Mutational analysis of a minibinder designed against RecF

The target was the DNA replication and repair protein RecF.

Target sequence: MTILNLHVENLRNLAAVTIEPDARLNHLYGSNGAGKTSVLEAISVLSRGRSFRTPHASELTGPEERAFRVFAQIRDPGGTEHRIGLERSSSHWRGRIDGSDVRQLSQLSKLLPLVVLEPDSHLLVSGPPDTRRRFLDWGMFHVERGFLEEWRAFSRALKQRNSALRAQHEDVLDSVDDVLARHGMRLDAMRKAHADQLSGKIDAALDALKARIQRVELSYLPGWKGESYAEALVARRSRDLDRGNTGVGPHRADLGIVCDGVTARTVLSRGEQKALAAAMLVTQAELMKEHGQQPVLLLDDLASEFDREHFDAVLTHVLSLGGQAWVTGTEKTPLNTPHSVFHVEQGAVQELV

Starting binder sequence: MTTKEIIESALKLLLSGNVLVMYLKYLKNVKPELKEEFKEFAEEIDQLFINDPDYDEFFAPDPDELETPPNVKKEIRKKRKKLESFFPKD

Predicted starting complex, target first:
Amino acid sequence: MTILNLHVENLRNLAAVTIEPDARLNHLYGSNGAGKTSVLEAISVLSRGRSFRTPHASELTGPEERAFRVFAQIRDPGGTEHRIGLERSSSHWRGRIDGSDVRQLSQLSKLLPLVVLEPDSHLLVSGPPDTRRRFLDWGMFHVERGFLEEWRAFSRALKQRNSALRAQHEDVLDSVDDVLARHGMRLDAMRKAHADQLSGKIDAALDALKARIQRVELSYLPGWKGESYAEALVARRSRDLDRGNTGVGPHRADLGIVCDGVTARTVLSRGEQKALAAAMLVTQAELMKEHGQQPVLLLDDLASEFDREHFDAVLTHVLSLGGQAWVTGTEKTPLNTPHSVFHVEQGAVQELV
Amino acid sequence: MTTKEIIESALKLLLSGNVLVMYLKYLKNVKPELKEEFKEFAEEIDQLFINDPDYDEFFAPDPDELETPPNVKKEIRKKRKKLESFFPKD
Repeated sequence: MTILNLHVENLRNLAAVTIEPDARLNHLYGSNGAGKTSVLEAISVLSRGRSFRTPHASELTGPEERAFRVFAQIRDPGGTEHRIGLERSSSHWRGRIDGSDVRQLSQLSKLLPLVVLEPDSHLLVSGPPDTRRRFLDWGMFHVERGFLEEWRAFSRALKQRNSALRAQHEDVLDSVDDVLARHGMRLDAMRKAHADQLSGKIDAALDALKARIQRVELSYLPGWKGESYAEALVARRSRDLDRGNTGVGPHRADLGIVCDGVTARTVLSRGEQKALAAAMLVTQAELMKEHGQQPVLLLDDLASEFDREHFDAVLTHVLSLGGQAWVTGTEKTPLNTPHSVFHVEQGAVQELV
Repeated sequence: MTTKEIIESALKLLLSGNVLVMYLKYLKNVKPELKEEFKEFAEEIDQLFINDPDYDEFFAPDPDELETPPNVKKEIRKKRKKLESFFPKD
């Protein structure tokens, strides 16, 4: 997927910005707070309905504004073009594709696959399990037919089980648990298969990025013990009734990250965690490409995260995937590949010739 | 439990998005000849949630805390009489 034109209104300090990006590589530079990361956040909102820095529209909306808007022309790998747009406020959103309203954010998200490497990406390694579950689910959303349907069915059954637990509707729990376990087992199987594919590719990605990390394994860790989720739900039922929530299942799962048999976050430095997170994100982009997708790559503040050798390795590998890349930094960085350069200052974006 | 109490409890469950729980809890009280129609009714209500643009569990920060949209609540309230028709009169 290639962004041909981007228009942003009232997002942070971006009052009204239009960018005609290069199809392959775009470098945005400017001082901290100028708006360069806000441009990438606009792309993230258009793709995911939310920024990679915050899920909350109120934190993104410009001062004294009620809503922000993002608009783009995009081209798929087959040459088909779309016009997509999103308006967000604290209370709602409104999406459009080719002049028609959309019913769900997933309709926009399917058209704009996205991978984001940013200063907090090391939290993919060291952060809470929810970060790794979102990473897995985002990858499967783009590559696995039927994933979103099973995920939604699981999520709705889980919400209803939790409601039944809080209201002490014990008489429905056997039937609710059957529905929950059926969809939960399917979601679990999809996640495990996806994690195995990522694990098979991660060492090659680390080598391409010139990271000195080897023998990495990614393992899906189910959120229950034993083989039967239905049995785990029954076994935990008394505690779940007391707490008013479901203590086991796919919503409690994790992606285990091990280096040479040892938990990665306990043995890797912050810099090594950043390199591993980059390799995981690039591996996700590679897997999307293998399934006929072409994600846009956002590389926020890349020069501050990596020395020049690793910066060049990351960028070279990202570009080898064939998609469009956007790189930000505080200074204009010499790049070896044809690109457009944009200076960002006080919410204004100007292309340099 | 009276039929009036069943209908009020069922409506409360529907308005909070607990369509499956409502169905499972009250299926035994439905007129025997209407049990298939009751299932279709529950599925119809479920579609109101699935098709509402403000109800997107995948992109929600916390799916368990996702509130029923006002438009969905309005549509559910319009179906009170149909809901009542599934149950015997007291």

All structures were modelled, and each mutation's effect on binding was computed rather than measured.

(1) L20I, made in the starting design as the first parent sequence, gave what was expected to be a much weaker binder. In the binder's second helix, L20 had rested against target V176 and V179 while its backbone hydrogen-bonded to target Q160. The mutant could not be placed reliably, leaving its contacts unknown. Isoleucine branches closer to the backbone and may have fitted this helical site poorly. Leucine was retained.

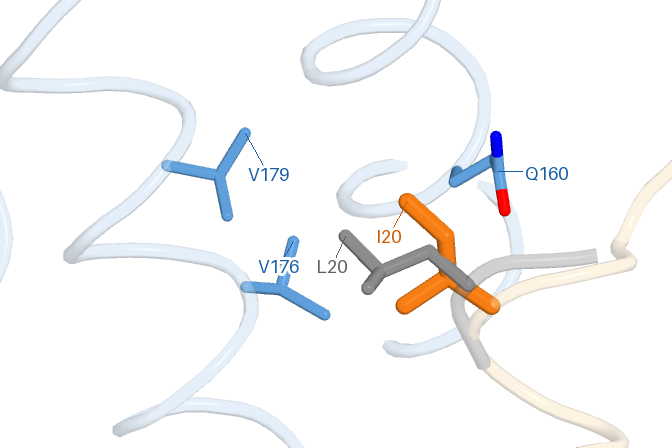
L20I beside target Q160, V176 and V179, with the old side chain in gray, the new one in orange and target residues in blue. Dashes in these pictures mark polar contacts in a single prediction; the description keeps to bonds found in a majority of the models.

(2) With K25D, the modelled interface deteriorated. Binder K25, also in helix 2, had touched target H169 and formed a salt bridge with target D171. Aspartate would presumably repel D171, although the mutant's position on the target was too uncertain to confirm this. The mutation was dropped.

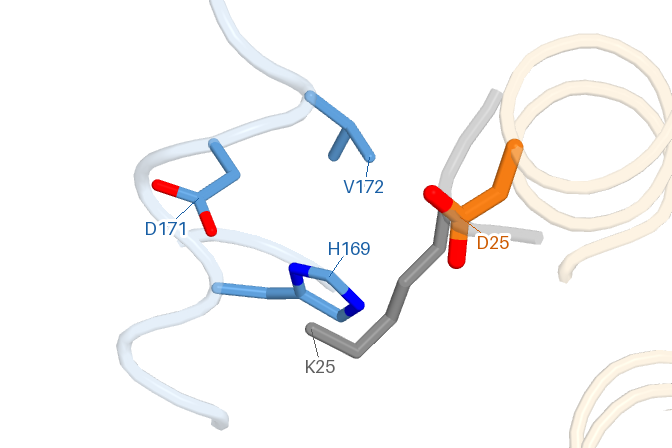
K25D with target H169, D171 and V172.

(3) L24F improved the modelled interface greatly. Leucine at this helix 2 position had contacted target V172 and S175; phenylalanine kept both and reached V176 and V179, suggesting that the ring covered this largely hydrophobic helical face more fully. Binder L20 gained packing against target A157 and Q160, as did binder K25 against target V172. Binder V21 lost its backbone hydrogen bond to target Q160, and binder P53 its contact with target R103. This variant became the parent sequence.

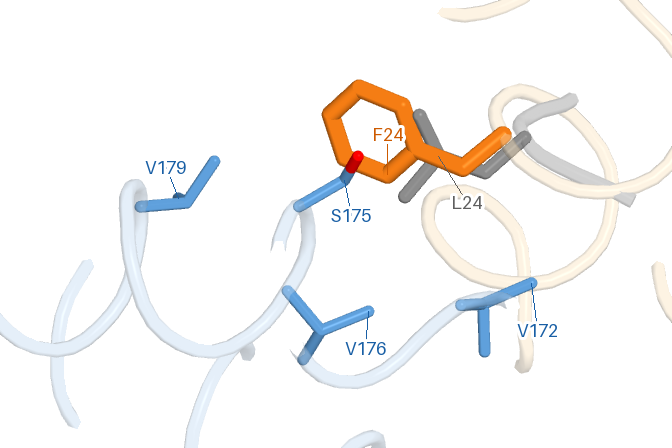
L24F with target V172, S175, V176 and V179.

(4) The V21L/F49G variant was expected to be a much weaker binder and was discarded. Binder V21 had lain against target Q160; leucine hydrogen-bonded to it through the backbone and contacted target S163, A164, H169 and V172. In binder helix 3, glycine removed the packing of F49 against target R156. Among other shifts, binder K25 lost its salt bridge with target D171. Glycine may have destabilized its helix, or the larger leucine may have displaced its neighbours, but the trial did not separate these effects.

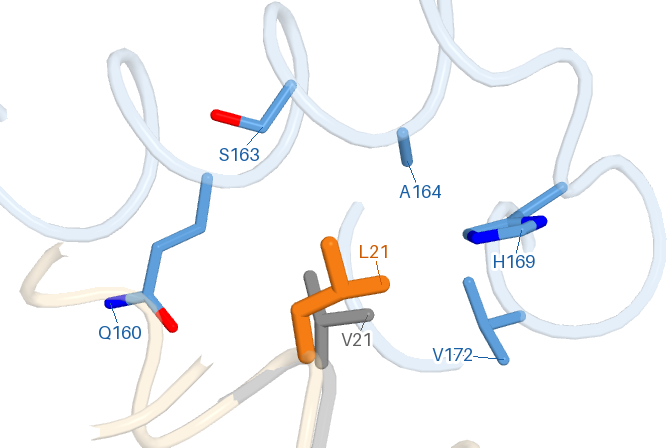
V21L with target Q160, S163, A164, H169 and V172.

(5) E57D left predicted binding essentially unchanged. In the binder's long loop, E57 had lain against target W151 and R156, forming a salt bridge with the latter. The shorter aspartate stayed against W151 and paired with target R152 instead, so one salt bridge probably compensated for the other. The parent sequence was kept.

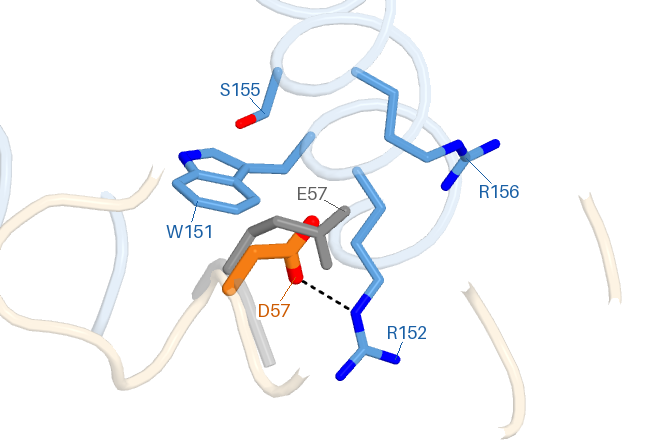
E57D with target W151, R152, S155 and R156.

(6) D56Q/P63Y caused the modelled interface to deteriorate. Neutral glutamine gave up the salt bridge between binder D56 and target R152 and only grazed target R88, W93 and L105. Further along the loop, tyrosine settled against target S155, which proline had scarcely reached. Binder E57 picked up a bridge to R152, but binder F59 lost contact with target L105, S106 and S109. Either mutation could have disturbed the loop, and neither was carried forward.

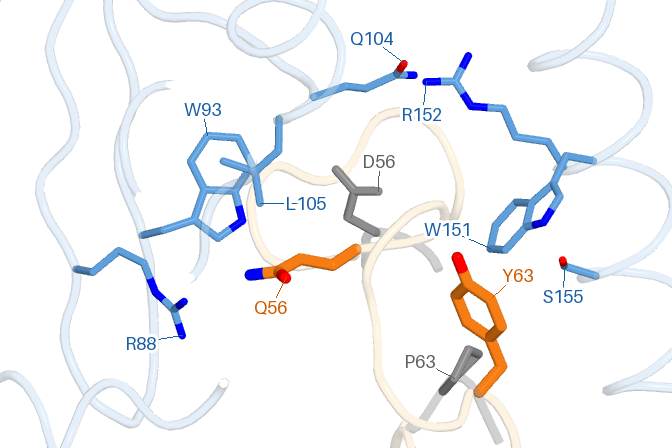
D56Q/P63Y with target R88, W93, Q104, L105, W151, R152 and S155.

(7) A weaker binder was expected from D54I/F58E, and the pair was rejected. Binder loop residue F58 had nestled among target D137, F141, F147, L148 and W151, whereas glutamate made no stable contact, plausibly because a charge suited this mostly nonpolar pocket poorly. The binder shifted on the target, and its residue 54 exchanged a hydrogen bond to target H92 for packing against F141. The salt bridge from binder K25 to target D171 was also lost. Neither mutation's share was isolated.

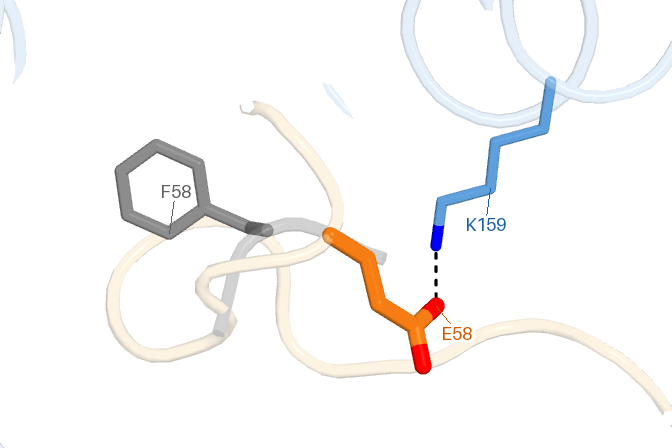
F58E near target K159, with the old binder superimposed on the new pose.

(8) With F58P, the modelled interface deteriorated sharply. Of the target residues lining the pocket, proline reached only W151. Despite some new contacts elsewhere, the surrounding loop lost ground: binder P53 gave up its backbone hydrogen bond to target W93, and binder E57 and F59 drew away from target W151 and L105, respectively. Proline was probably too small for the pocket and may also have distorted the backbone. F58 was retained.

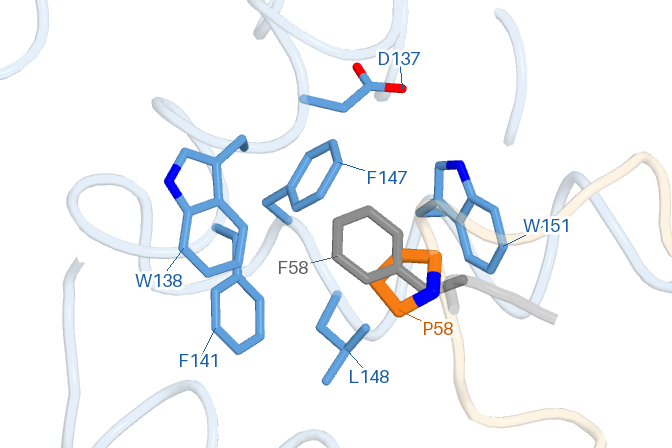
F58P with target D137, W138, F141, F147, L148 and W151.

(9) F24W was expected to produce a much weaker binder. Tryptophan touched target V172 and S175 but lost V176 and V179, and binder K25 no longer formed its salt bridge with target D171. The bulkier indole apparently could not sit as the phenyl ring had. The parent sequence stood.

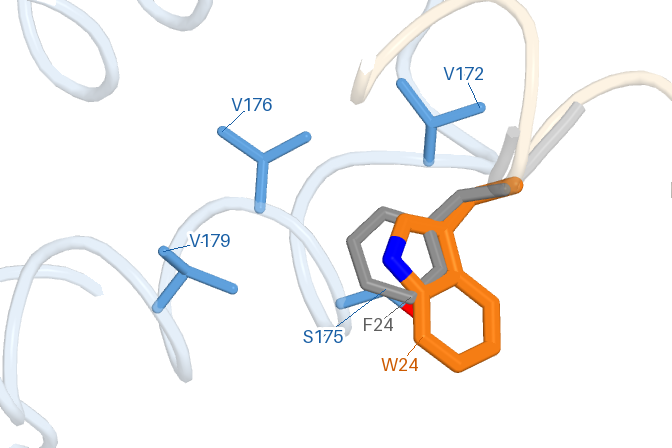
F24W with target V172, S175, V176 and V179.

(10) F24I led to a large deterioration of the modelled interface and was not kept. Isoleucine contacted target V172, S175 and V176 but missed V179, while binder L20 traded packing against target A157 and Q160 for V176. Among the residues tried at binder position 24, only phenylalanine reached V179, suggesting that shape mattered more than hydrophobicity or size alone.

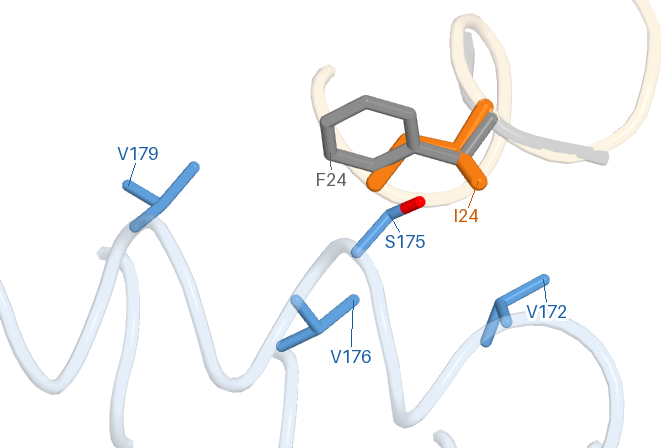
F24I with target V172, S175, V176 and V179.

(11) F49L/D54F made little difference to predicted binding. Leucine lost the contact that binder F49 had made with target R156. At binder position 54, packing against target H92 and W93 replaced the hydrogen bond to H92, and binder V21 regained its backbone hydrogen bond to target Q160. The mutations may have been individually neutral or may have offset each other; neither was adopted.

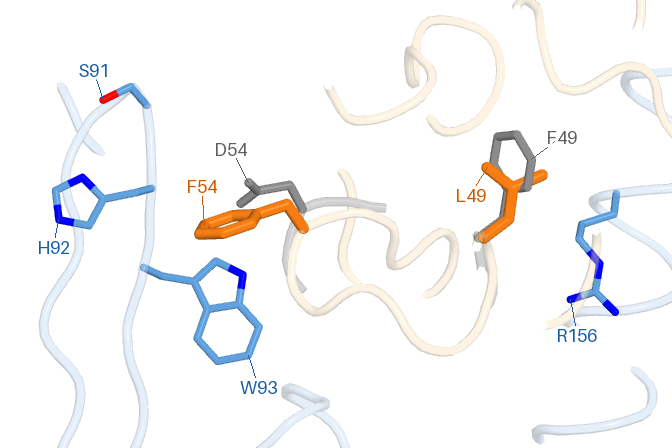
F49L/D54F with target S91, H92, W93 and R156.

(12) After A60N, the modelled interface was about as favorable as before. Alanine and asparagine at this loop position both merely brushed target R50. New backbone hydrogen bonds, from binder F58 to target R50 and from binder P63 to target K159, brought no evident benefit. The parent sequence remained in place.

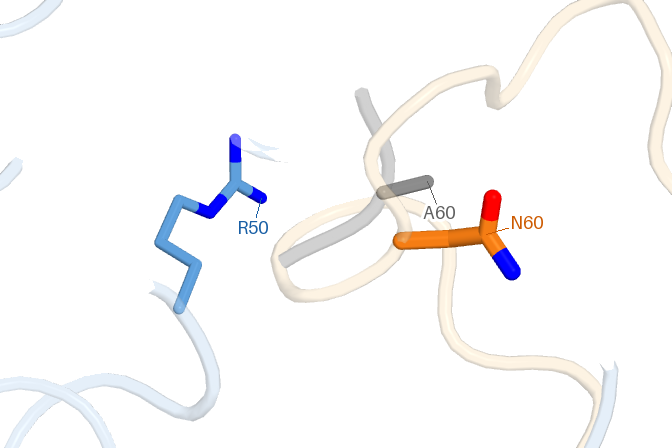
A60N with target R50.

(13) The D46E/A60N variant was expected to be a stronger binder and became the parent sequence. In helix 3, binder D46 had formed a salt bridge with target R156. The longer glutamate preserved it, lay against that arginine and added a hydrogen bond to target Q160. Binder G17 and Y55 also gained hydrogen bonds to R156, although the losses included the backbone bond from binder L66 to target K159. Binder N60 made only glancing contact with target R88 and L105. Because A60N alone had been neutral, D46E was the likelier source of the gain, though it was never tested separately.

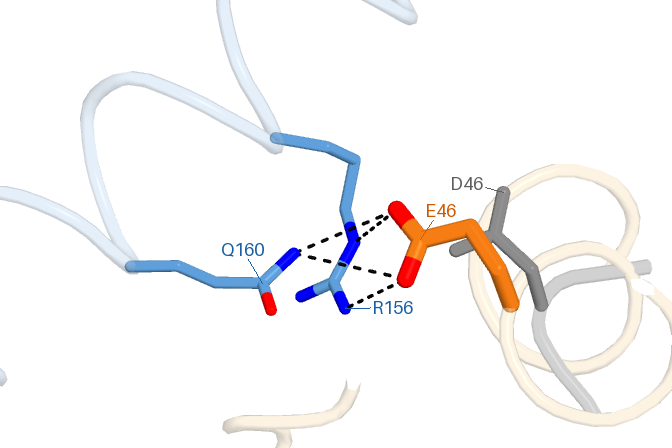
D46E with target R156 and Q160.

(14) V19P improved the modelled interface and was kept. At the start of binder helix 2, valine had made a backbone hydrogen bond to target Q160, whereas proline only skirted target R156 and Q160. Binder V21 moved from target H169 to Q160, binder L20 lost its packing against Q160, and binder P61 regained contact with target P55. These contacts did not clearly explain the gain. Proline often suits the first turn of a helix and may have steadied this one.

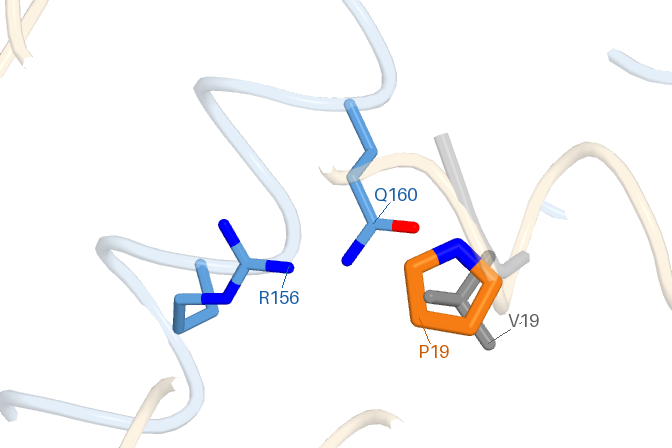
V19P with target R156 and Q160.

The best design carried V19P/L24F/D46E/A60N. Its interface was confidently predicted, and it was expected to be a much stronger binder than the starting design.

Final binder sequence: MTTKEIIESALKLLLSGNPLVMYFKYLKNVKPELKEEFKEFAEEIEQLFINDPDYDEFFNPDPDELETPPNVKKEIRKKRKKLESFFPKD

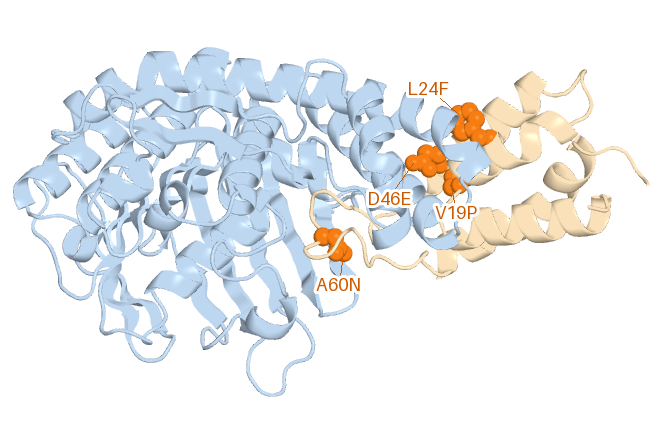
The final complex, with the target in pale blue, the binder in pale orange and side chains that differ from the start as orange spheres.

Overall, the predictions favored a binder that covered two nonpolar regions of RecF and complemented the charges nearby. From binder helix 2, L20 and F24 covered the target surface around V176 and V179, with positively charged K25 beside target D171. From the binder loop, aromatic F58 filled the pocket around target F141, F147, L148 and W151, while its neighbour F59 contacted target residues including L105, W138 and F141. Acidic binder residues suited the target's arginines: glutamate at 46 reached both R156 and Q160, aspartate at 56 paired with R152, and either acid served at 57. Proline was favored at binder position 19. The predictions disfavored isoleucine at 20, a negative charge at 25, proline at 58, and leucine, isoleucine or tryptophan in place of F24. Glycine at 49, loss of charge at 56 and an acid at 58 also appeared best avoided, although each was tested only alongside another mutation.